The target is the antibiotic biosynthesis monooxygenase from an unclassified Streptomyces.

Target sequence: MSDDGTYWSSASWQVTEGKADEFIARWTDFLNWTNETTDGVLSGRLVRDAGDPHHFLSFGSWRDADAIDAWRADPQFAVHFGACRAVCEDVRAASYEVVVSG

Starting minibinder: SNEFEDFVKELSEEEKEKVIELLEEAIELFDEKGISLEELEEILKEEGLKALGSERGEFLNYVIEGMLYMNPSDKSKEQIIRTLEEVIEMLKQ

Modelled complex:
């Protein structure tokens, strides 16, 4: 499905009721910026929880962990992430390393 | 290069002073008076809108909120304060 990098970014987004379409648009802008300007990103996905239409998970696949760190250190990251966060009740984010692939 | 740099260039010196003051007051409440992170975020949002109006206050809030997630594994009081201090330093340029 996605390009299988060893390192992943992920966030859980609990979107404010009624703002799911706006959130998707803002996350799309975030992905477009990431793809256009960030070294080391391999793919991105935003998925919607089948049981809660206002809950989403996002995933980025990355060449290495330093690429994730550089992405988060860019001031423009803060602009995009903050815009997504602004239409959410809660956001949790982390970096991951793949330990099982199939 | 980045939208925040352009944003800062368009603020008047009076507006920069207002934002620096609200950030310094918010840091004091968070560090010394022990308000929660959620209370800190509410104060920053409200005071930013008062200082800059809805459009520019909203943009400032986006930047602050996003900067809190530059280090998503470190939500210590010290890292949060350092993040707000970084915003202050960017405003002084």
């Amino acid at each position: 499905m996605s390009d299988d990098g060893t390192y992943w970014s992920s966030a859980s987004w609990q979107v404010t009721e009624g703002k799911a379409d706006e959130f998707i648009a803002r996350w799309t802008d975030f992905l477009n910026w990431t793809n256009e300007t960030t070294d080391g990103v391999l793919s991105g996905r935003l998925v919607r929880d089948a049981g809660d239409p206002h809950h989403f998970l996002s995933f980025g696949s990355w060449r290495d962990a330093d690429a994730i760190d550089a992405w988060r250190a860019d001031p423009q990251f803060a602009v995009h992430f903050g815009a997504c966060r602004a239409v959410c009740e809660d956001v949790r984010a982390a970096s991951y390393e793949v330990v099982v692939s199939g | 290069s980045n939208e925040f740099e352009d944003f800062v260039k368009e603020l008047s010196e009076e507006e920069k002073e207002k934002v620096i003051e609200l950030l310094e007051e918010a840091i004091e409440l968070f560090d010394e008076k022990g308000i929660s992170l959620e209370e800190l975020e509410e104060i920053l949002k409200e005071e930013g809108l008062k200082a800059l109006g809805s459009e520019r206050g909203e943009f400032l809030n986006y930047v602050i909120e996003g900067m809190l997630y530059m280090n998503p594994s470190d939500k210590s009081k010290e890292q949060i304060i350092r993040t707000l201090e970084e915003v202050i330093e960017m405003l002084k340029q």

All structures and binding outcomes here are computational predictions, and none was measured.

## Variant 1: Pro72→Glu

Pro72, in a binder loop, rested against target Arg72 and Ala93. Replacing it with glutamate was predicted to be very harmful. The variant could not be placed reliably on the target, perhaps because this loop depends on proline's compact, rigid ring.

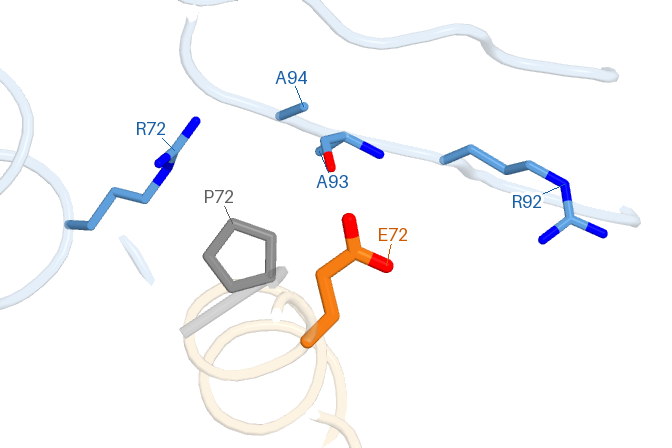
Pro72→Glu overlaid on the earlier pose near target Arg72 and Ala93, with the old side chain gray, the new one orange and target residues blue. Only one of the repeated predictions is pictured each time, with dashes for its possible hydrogen bonds; some don't hold up in repeat predictions, and the text doesn't count them.

## Variant 2: Met70→Phe

In the same loop, Met70 touched target Arg72 and Phe77. Phenylalanine came out far behind in the prediction. It additionally reached target Phe81 and Ala93, but the binder shifted, losing the salt bridge from its Glu41 to target Arg85 and the hydrogen bond from its Tyr62 to target Arg26. The bulky ring probably fitted only by displacing the binder.

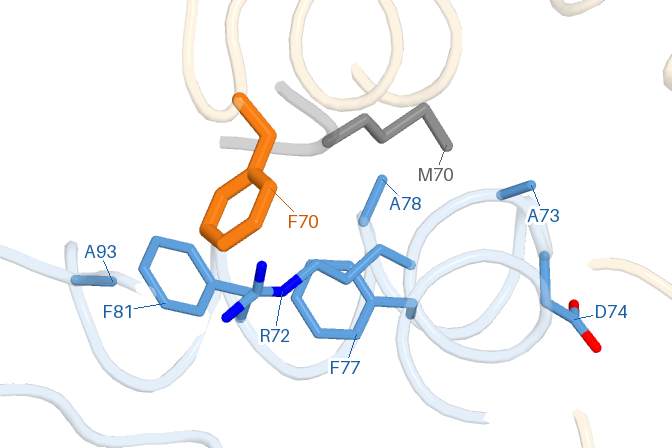
Met70→Phe among target Arg72, Phe77, Phe81 and Ala93.

## Variant 3: Glu41→Arg

Glu41, on the binder's third helix, formed a salt bridge with target Arg85. Reversing its charge was expected to reduce affinity sharply. No dependable binding arrangement emerged, and repulsion between the arginines is a likely cause.

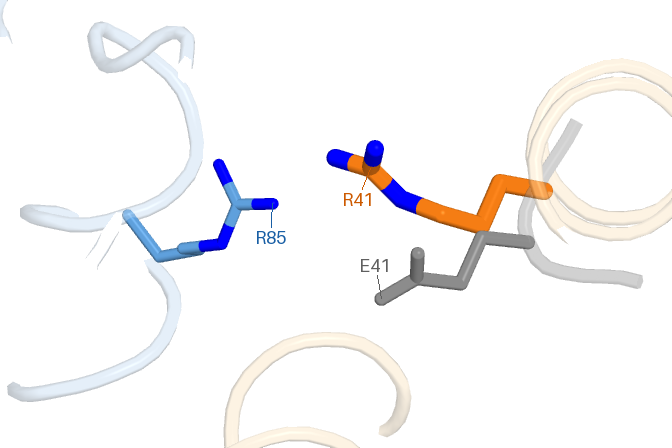
Glu41→Arg beside target Arg85.

## Variant 4: Tyr69→Phe

Tyr69, on the binder's fourth helix, lay against target Phe81, Arg85 and Val91, hydrogen bonding to Arg85 and the Val91 backbone. Removing its hydroxyl gave a much poorer predicted binder. The pose moved and Phe69 had no lasting contact with the target, suggesting that the hydroxyl helped hold the ring in place.

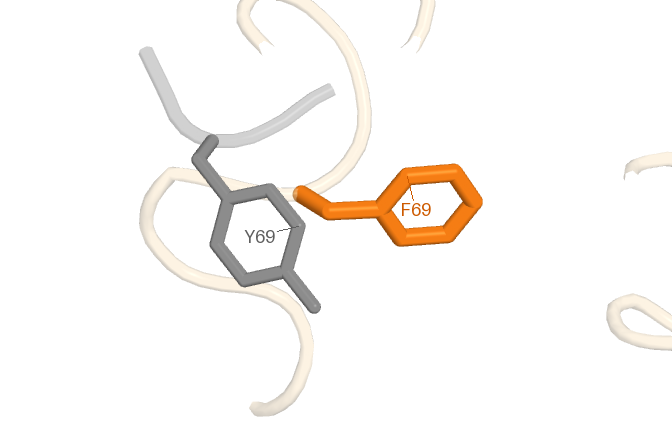
Tyr69→Phe with the old binder overlaid on the new pose and no target residue near enough to draw.

## Variant 5: Asn2→Glu

Near the binder's N-terminus, Asn2 leaned on target Pro75. Glutamate here was predicted to be strongly harmful. It did not stay in touch with the target, and neighboring binder Glu3 lost its backbone hydrogen bond to target Gln76. A longer, charged side chain may have unsettled this end of the chain.

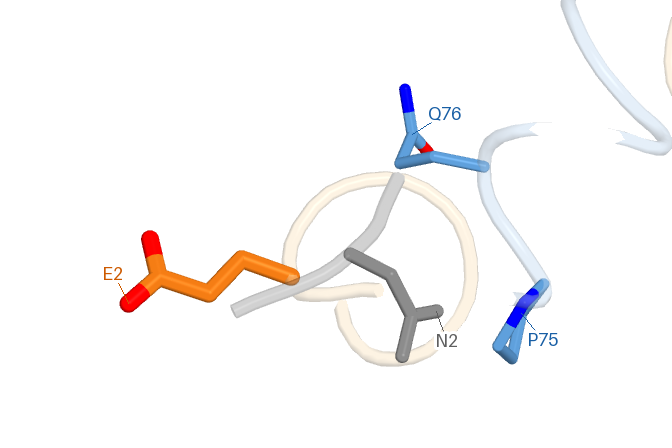
Asn2→Glu near target Pro75 and Gln76.

## Variant 6: Glu3→Leu/Met67→Leu

Glu3, on the binder's first helix, hydrogen bonded to target Gln76 and touched both it and Val79. Met67, on the fourth helix, contacted target Ala78. With leucine at both positions, the variant fell far behind in the prediction and had no convincing pose. Losing the polar side chain beside Gln76 could explain this, but the effects of the substitutions cannot be separated.

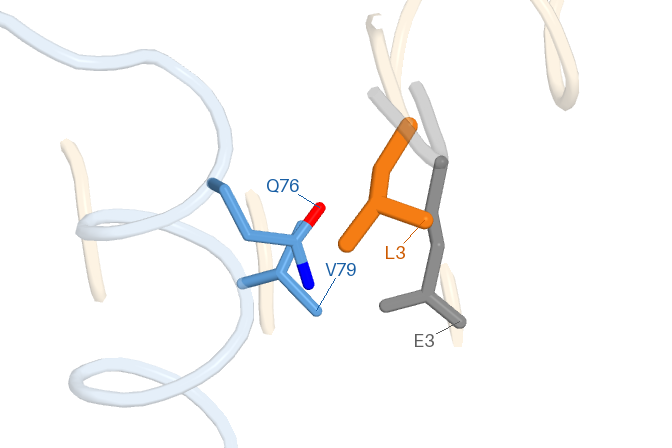
Glu3→Leu overlaid on the earlier pose, with target Gln76 and Val79.

## Variant 7: Met67→Phe

Binder Met67, which touched only target Ala78, was next changed on its own. Phenylalanine was expected to enhance affinity, and this became the best design so far.

The ring covered target Pro75 as well as Ala78, and binder Val63 settled against target Val79. A flat, nonpolar ring plausibly suits these small hydrophobic side chains on the target helix. That apparently outweighed losing the hydrogen bond from binder Tyr62 to target Arg26 and the contact from binder Met70 to target Phe77.

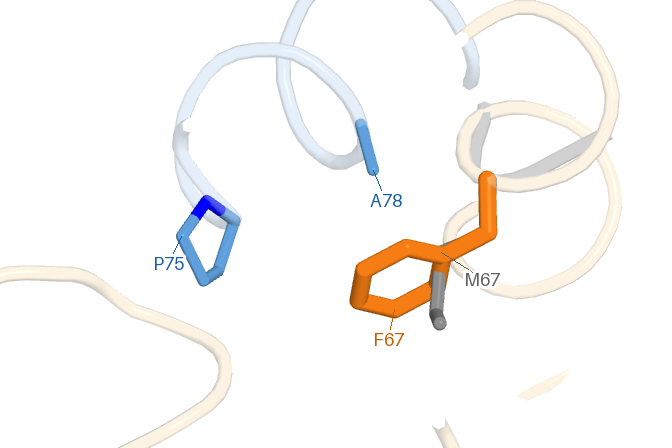
Met67→Phe against target Pro75 and Ala78.

## Variant 8: Pro72→Leu

With Phe67 carried forward, binder Pro72 still met target Arg72 and Ala93. Leucine made a far poorer predicted binder. It kept the same partners, while binder Tyr69 traded its hydrogen bond to the target Val91 backbone for one to target Arg85. Since charged and hydrophobic replacements both fared badly, proline's restraint of the backbone may be what matters.

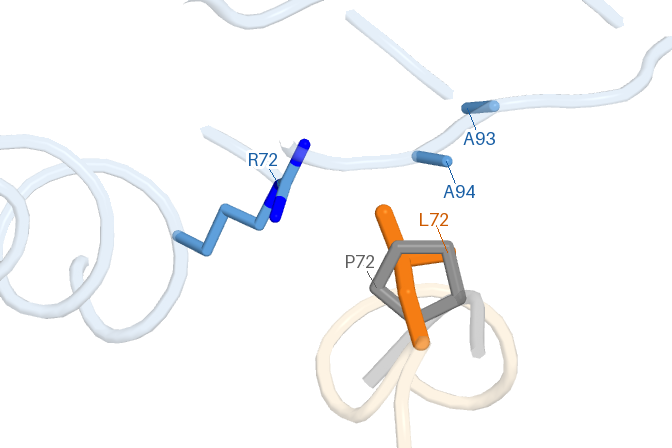
Pro72→Leu beside target Arg72, Ala93 and Ala94.

## Variant 9: Phe67→Arg

Binder Phe67 lay across target Pro75 and Ala78. Exchanging it for arginine was expected to reduce affinity greatly. Arg67 only grazed Ala78, and binder Glu3 and Val63 both came away from target Val79. A flexible, charged side chain is probably a poor match for this nonpolar patch.

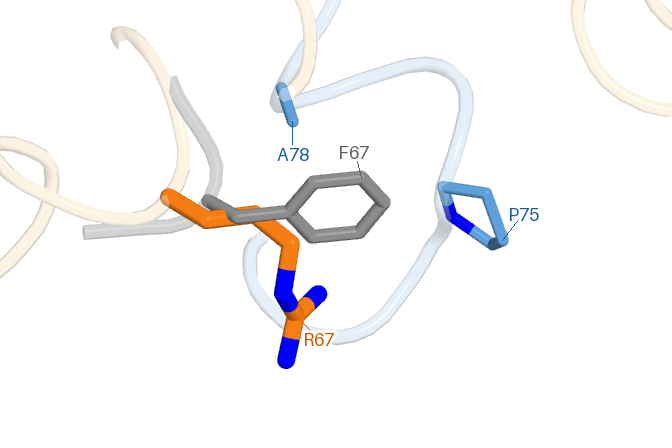
Phe67→Arg near target Pro75 and Ala78.

## Variant 10: Ser73→Gly

Ser73, a binder loop residue, had no persistent contact with the target. Glycine came out ahead in the prediction and joined Phe67 in the best design so far.

Gly73 did not engage the target either, but its neighbors gained contacts: binder Met70 with target Phe77 and Ala78, and binder Pro72 with target Ala94. Glycine allows backbone angles that serine disfavors, which may have let the loop settle closer. In exchange, target Arg85 lost its salt bridge with binder Glu41 and its packing with binder Glu65, and binder Tyr69 left target Phe81. The Glu41 bridge thus appeared dispensable.

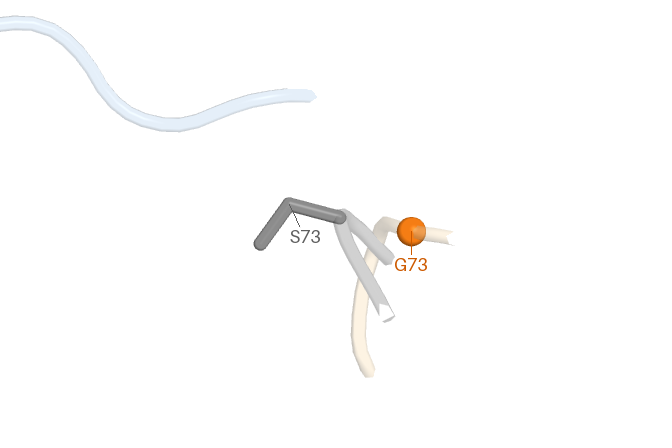
Ser73→Gly, with no target residue close enough to show.

## Variant 11: Phe4→Ile/Asn71→Gln

Phe4, on the binder's first helix, brushed target Val79, and binder loop residue Asn71 just reached target Arg72. Together the substitutions were predicted to be harmful.

Ile4 sat against target Pro75 and Val79, while Gln71 skimmed target Arg72 and Ala73. However, binder Glu3 and Val63 lost their hold on Val79. The new packing may have come at the expense of the old, though neither substitution can be blamed individually.

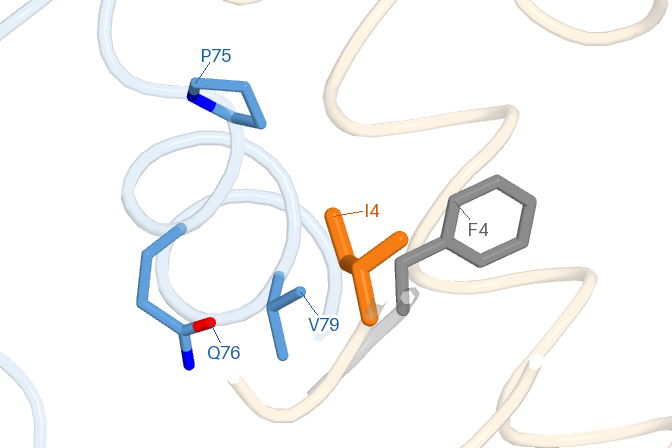
Phe4→Ile with target Pro75, Gln76 and Val79.

## Variant 12: Tyr69→Phe

In the best design so far, binder Tyr69 simply rested on target Arg85, without its earlier hydrogen bonds. On this background too, phenylalanine was a much poorer predicted binder. The ring stayed on Arg85, but binder Asn2 left target Gln76, and binder Glu3 and Val63 left target Val79. The hydroxyl again seemed to matter, although the local contacts do not explain why.

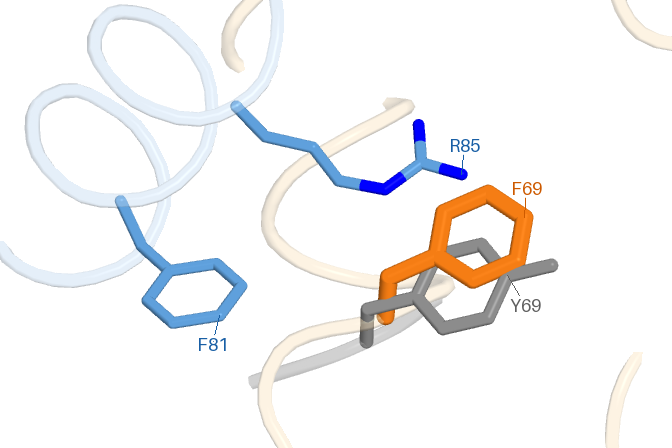
Tyr69→Phe beside target Phe81 and Arg85.

## Variant 13: Phe67→Trp

Tryptophan replaced binder Phe67, the ring covering target Pro75 and Ala78. The prediction put this variant far behind, with no trustworthy placement on the target. The indole may simply be too large for the space.

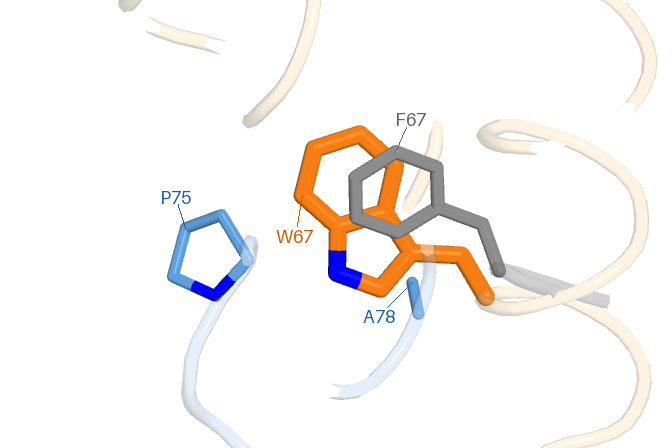
Phe67→Trp overlaid on the earlier pose, with target Pro75 and Ala78.

## Variant 14: Phe67→Tyr

This substitution added a hydroxyl to the same binder ring over target Pro75 and Ala78. Expected affinity dropped steeply. Tyr67 kept Ala78 but not Pro75, and binder Asn2, Val63 and Pro72 lost contact with target Gln76, Val79 and Arg72, respectively. The site seems to prefer a wholly nonpolar ring, possibly because burying an unpaired hydroxyl is costly.

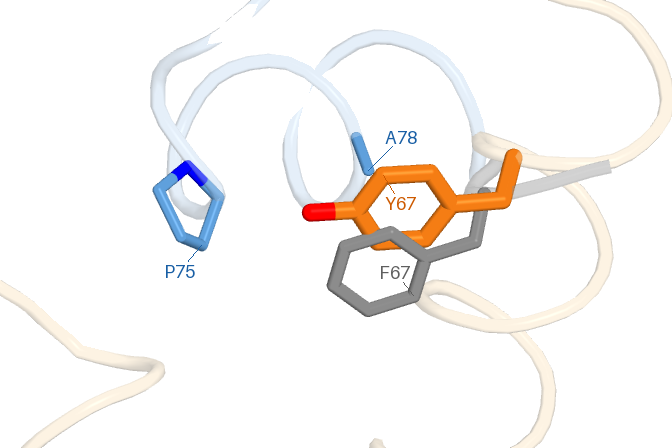
Phe67→Tyr near target Pro75 and Ala78.

## Variant 15: Phe59→Ile

Phe59, on the binder's fourth helix, pressed against target Val79. Isoleucine was predicted to be very harmful. It made no stable target contact, and binder Val63 also slipped off Val79. The shorter, branched side chain probably could not span the gap that the ring had filled.

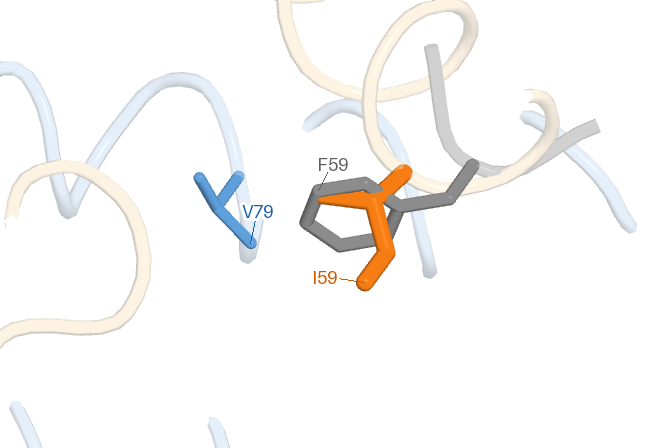
Phe59→Ile near target Val79.

## Variant 16: Glu3→Asp/Tyr62→Glu

Binder Glu3 hydrogen bonded to target Gln76 and touched Gln76 and Val79. Tyr62, on the binder's fourth helix, lay along target Gly82, Ala83 and Ala86. The pair of substitutions was predicted to be helpful, and both were carried forward.

Asp3 preserved the glutamate's interactions with a shorter side chain. Glu62 gave up Gly82 and Ala83, kept Ala86 and formed a salt bridge with target Arg26. That charge pairing is an appealing explanation, but neither substitution was tested alone.

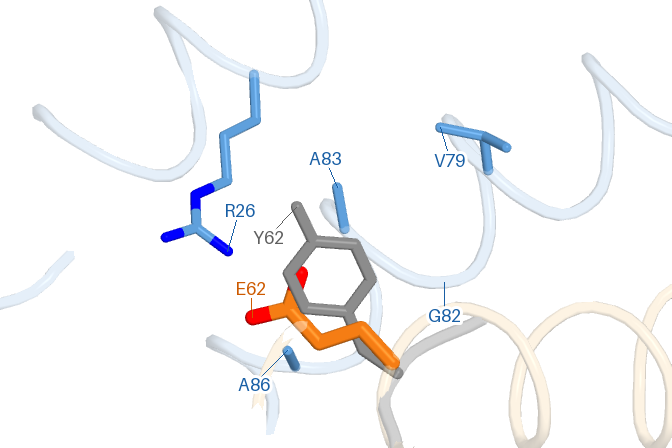
Tyr62→Glu with target Arg26, Gly82, Ala83 and Ala86.

## Variant 17: Phe4→Asn

Binder Phe4 made only glancing contact with target Val79. Asparagine came out far behind in the prediction, and no reliable complex was found. So light a contact hardly explains the result, but the ring may help support the binder's own fold.

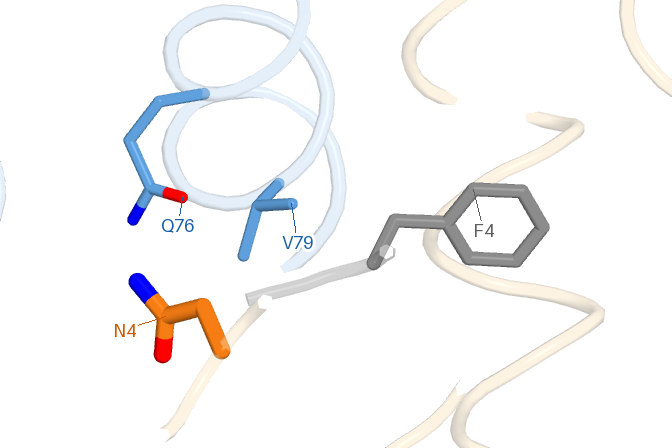
Phe4→Asn overlaid on the earlier pose, with target Gln76 and Val79.

## Variant 18: Met70→Ser

By now, binder Met70 touched target Ala73, Phe77 and Ala78. Serine was predicted to be harmless but offered no clear gain, so methionine stayed. Ser70 contacted only Phe77, suggesting that methionine's extra reach contributed little.

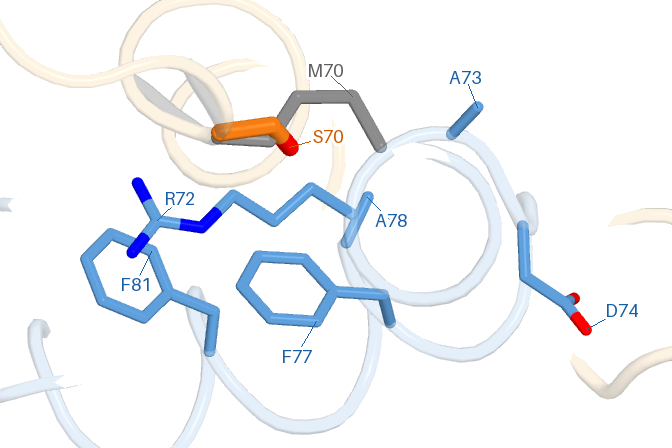
Met70→Ser among target Ala73, Phe77 and Ala78.

## Variant 19: Met70→Gln

Glutamine, polar and similar in length, replaced binder Met70 against target Ala73, Phe77 and Ala78. Expected affinity was essentially unchanged, and methionine was again retained. Gln70 kept Phe77 and hydrogen bonded to the backbone of target Arg72. The position appears to accept small or flexible side chains, whereas the rigid phenylalanine had fared badly in the starting design.

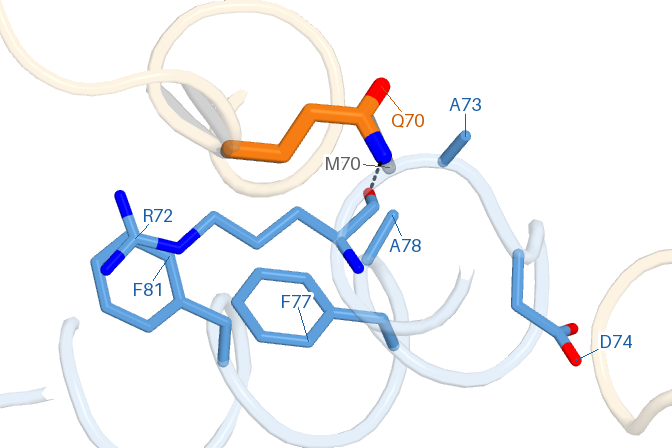
Met70→Gln among target Arg72, Ala73, Phe77 and Ala78.

## The final design

The best design overall was variant 16, which carried Glu3→Asp/Tyr62→Glu/Met67→Phe/Ser73→Gly. It was a far better predicted binder than the starting design, and its interface was modelled with confidence.

Final sequence: SNDFEDFVKELSEEEKEKVIELLEEAIELFDEKGISLEELEEILKEEGLKALGSERGEFLNEVIEGFLYMNPGDKSKEQIIRTLEEVIEMLKQ

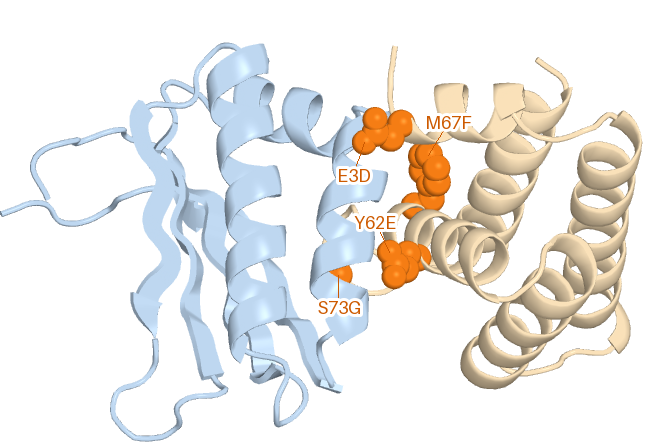
The final complex, with the target pale blue, the binder pale orange and the side chains that differ from the start as orange spheres.

## What this target wants from a binder

The predictions favored nonpolar cover over target Pro75, Ala78 and Val79, supplied by binder Phe59, Val63 and Phe67. The fit was specific. At position 67, phenylalanine beat methionine, while arginine, tyrosine and tryptophan fell far behind, and isoleucine could not stand in for Phe59.

Around that patch, they favored complementary polar groups: binder Asn2 and Asp3 at target Gln76, binder Glu62 opposite target Arg26, and binder Glu65 and Tyr69 at target Arg85. Asp3 and Glu62 were supported only as a pair, and Val63 and Glu65 were never varied.

In the binder loop, they favored Pro72 against target Arg72, Ala93 and Ala94, followed by glycine at position 73. Methionine, serine and glutamine served about equally at binder position 70.

On the binder, the predictions argued against a bulky ring at 70, a positive charge at 41, glutamate at 2, replacing Pro72 or removing the Tyr69 hydroxyl. They also favored keeping Phe4, even though it scarcely reached the target.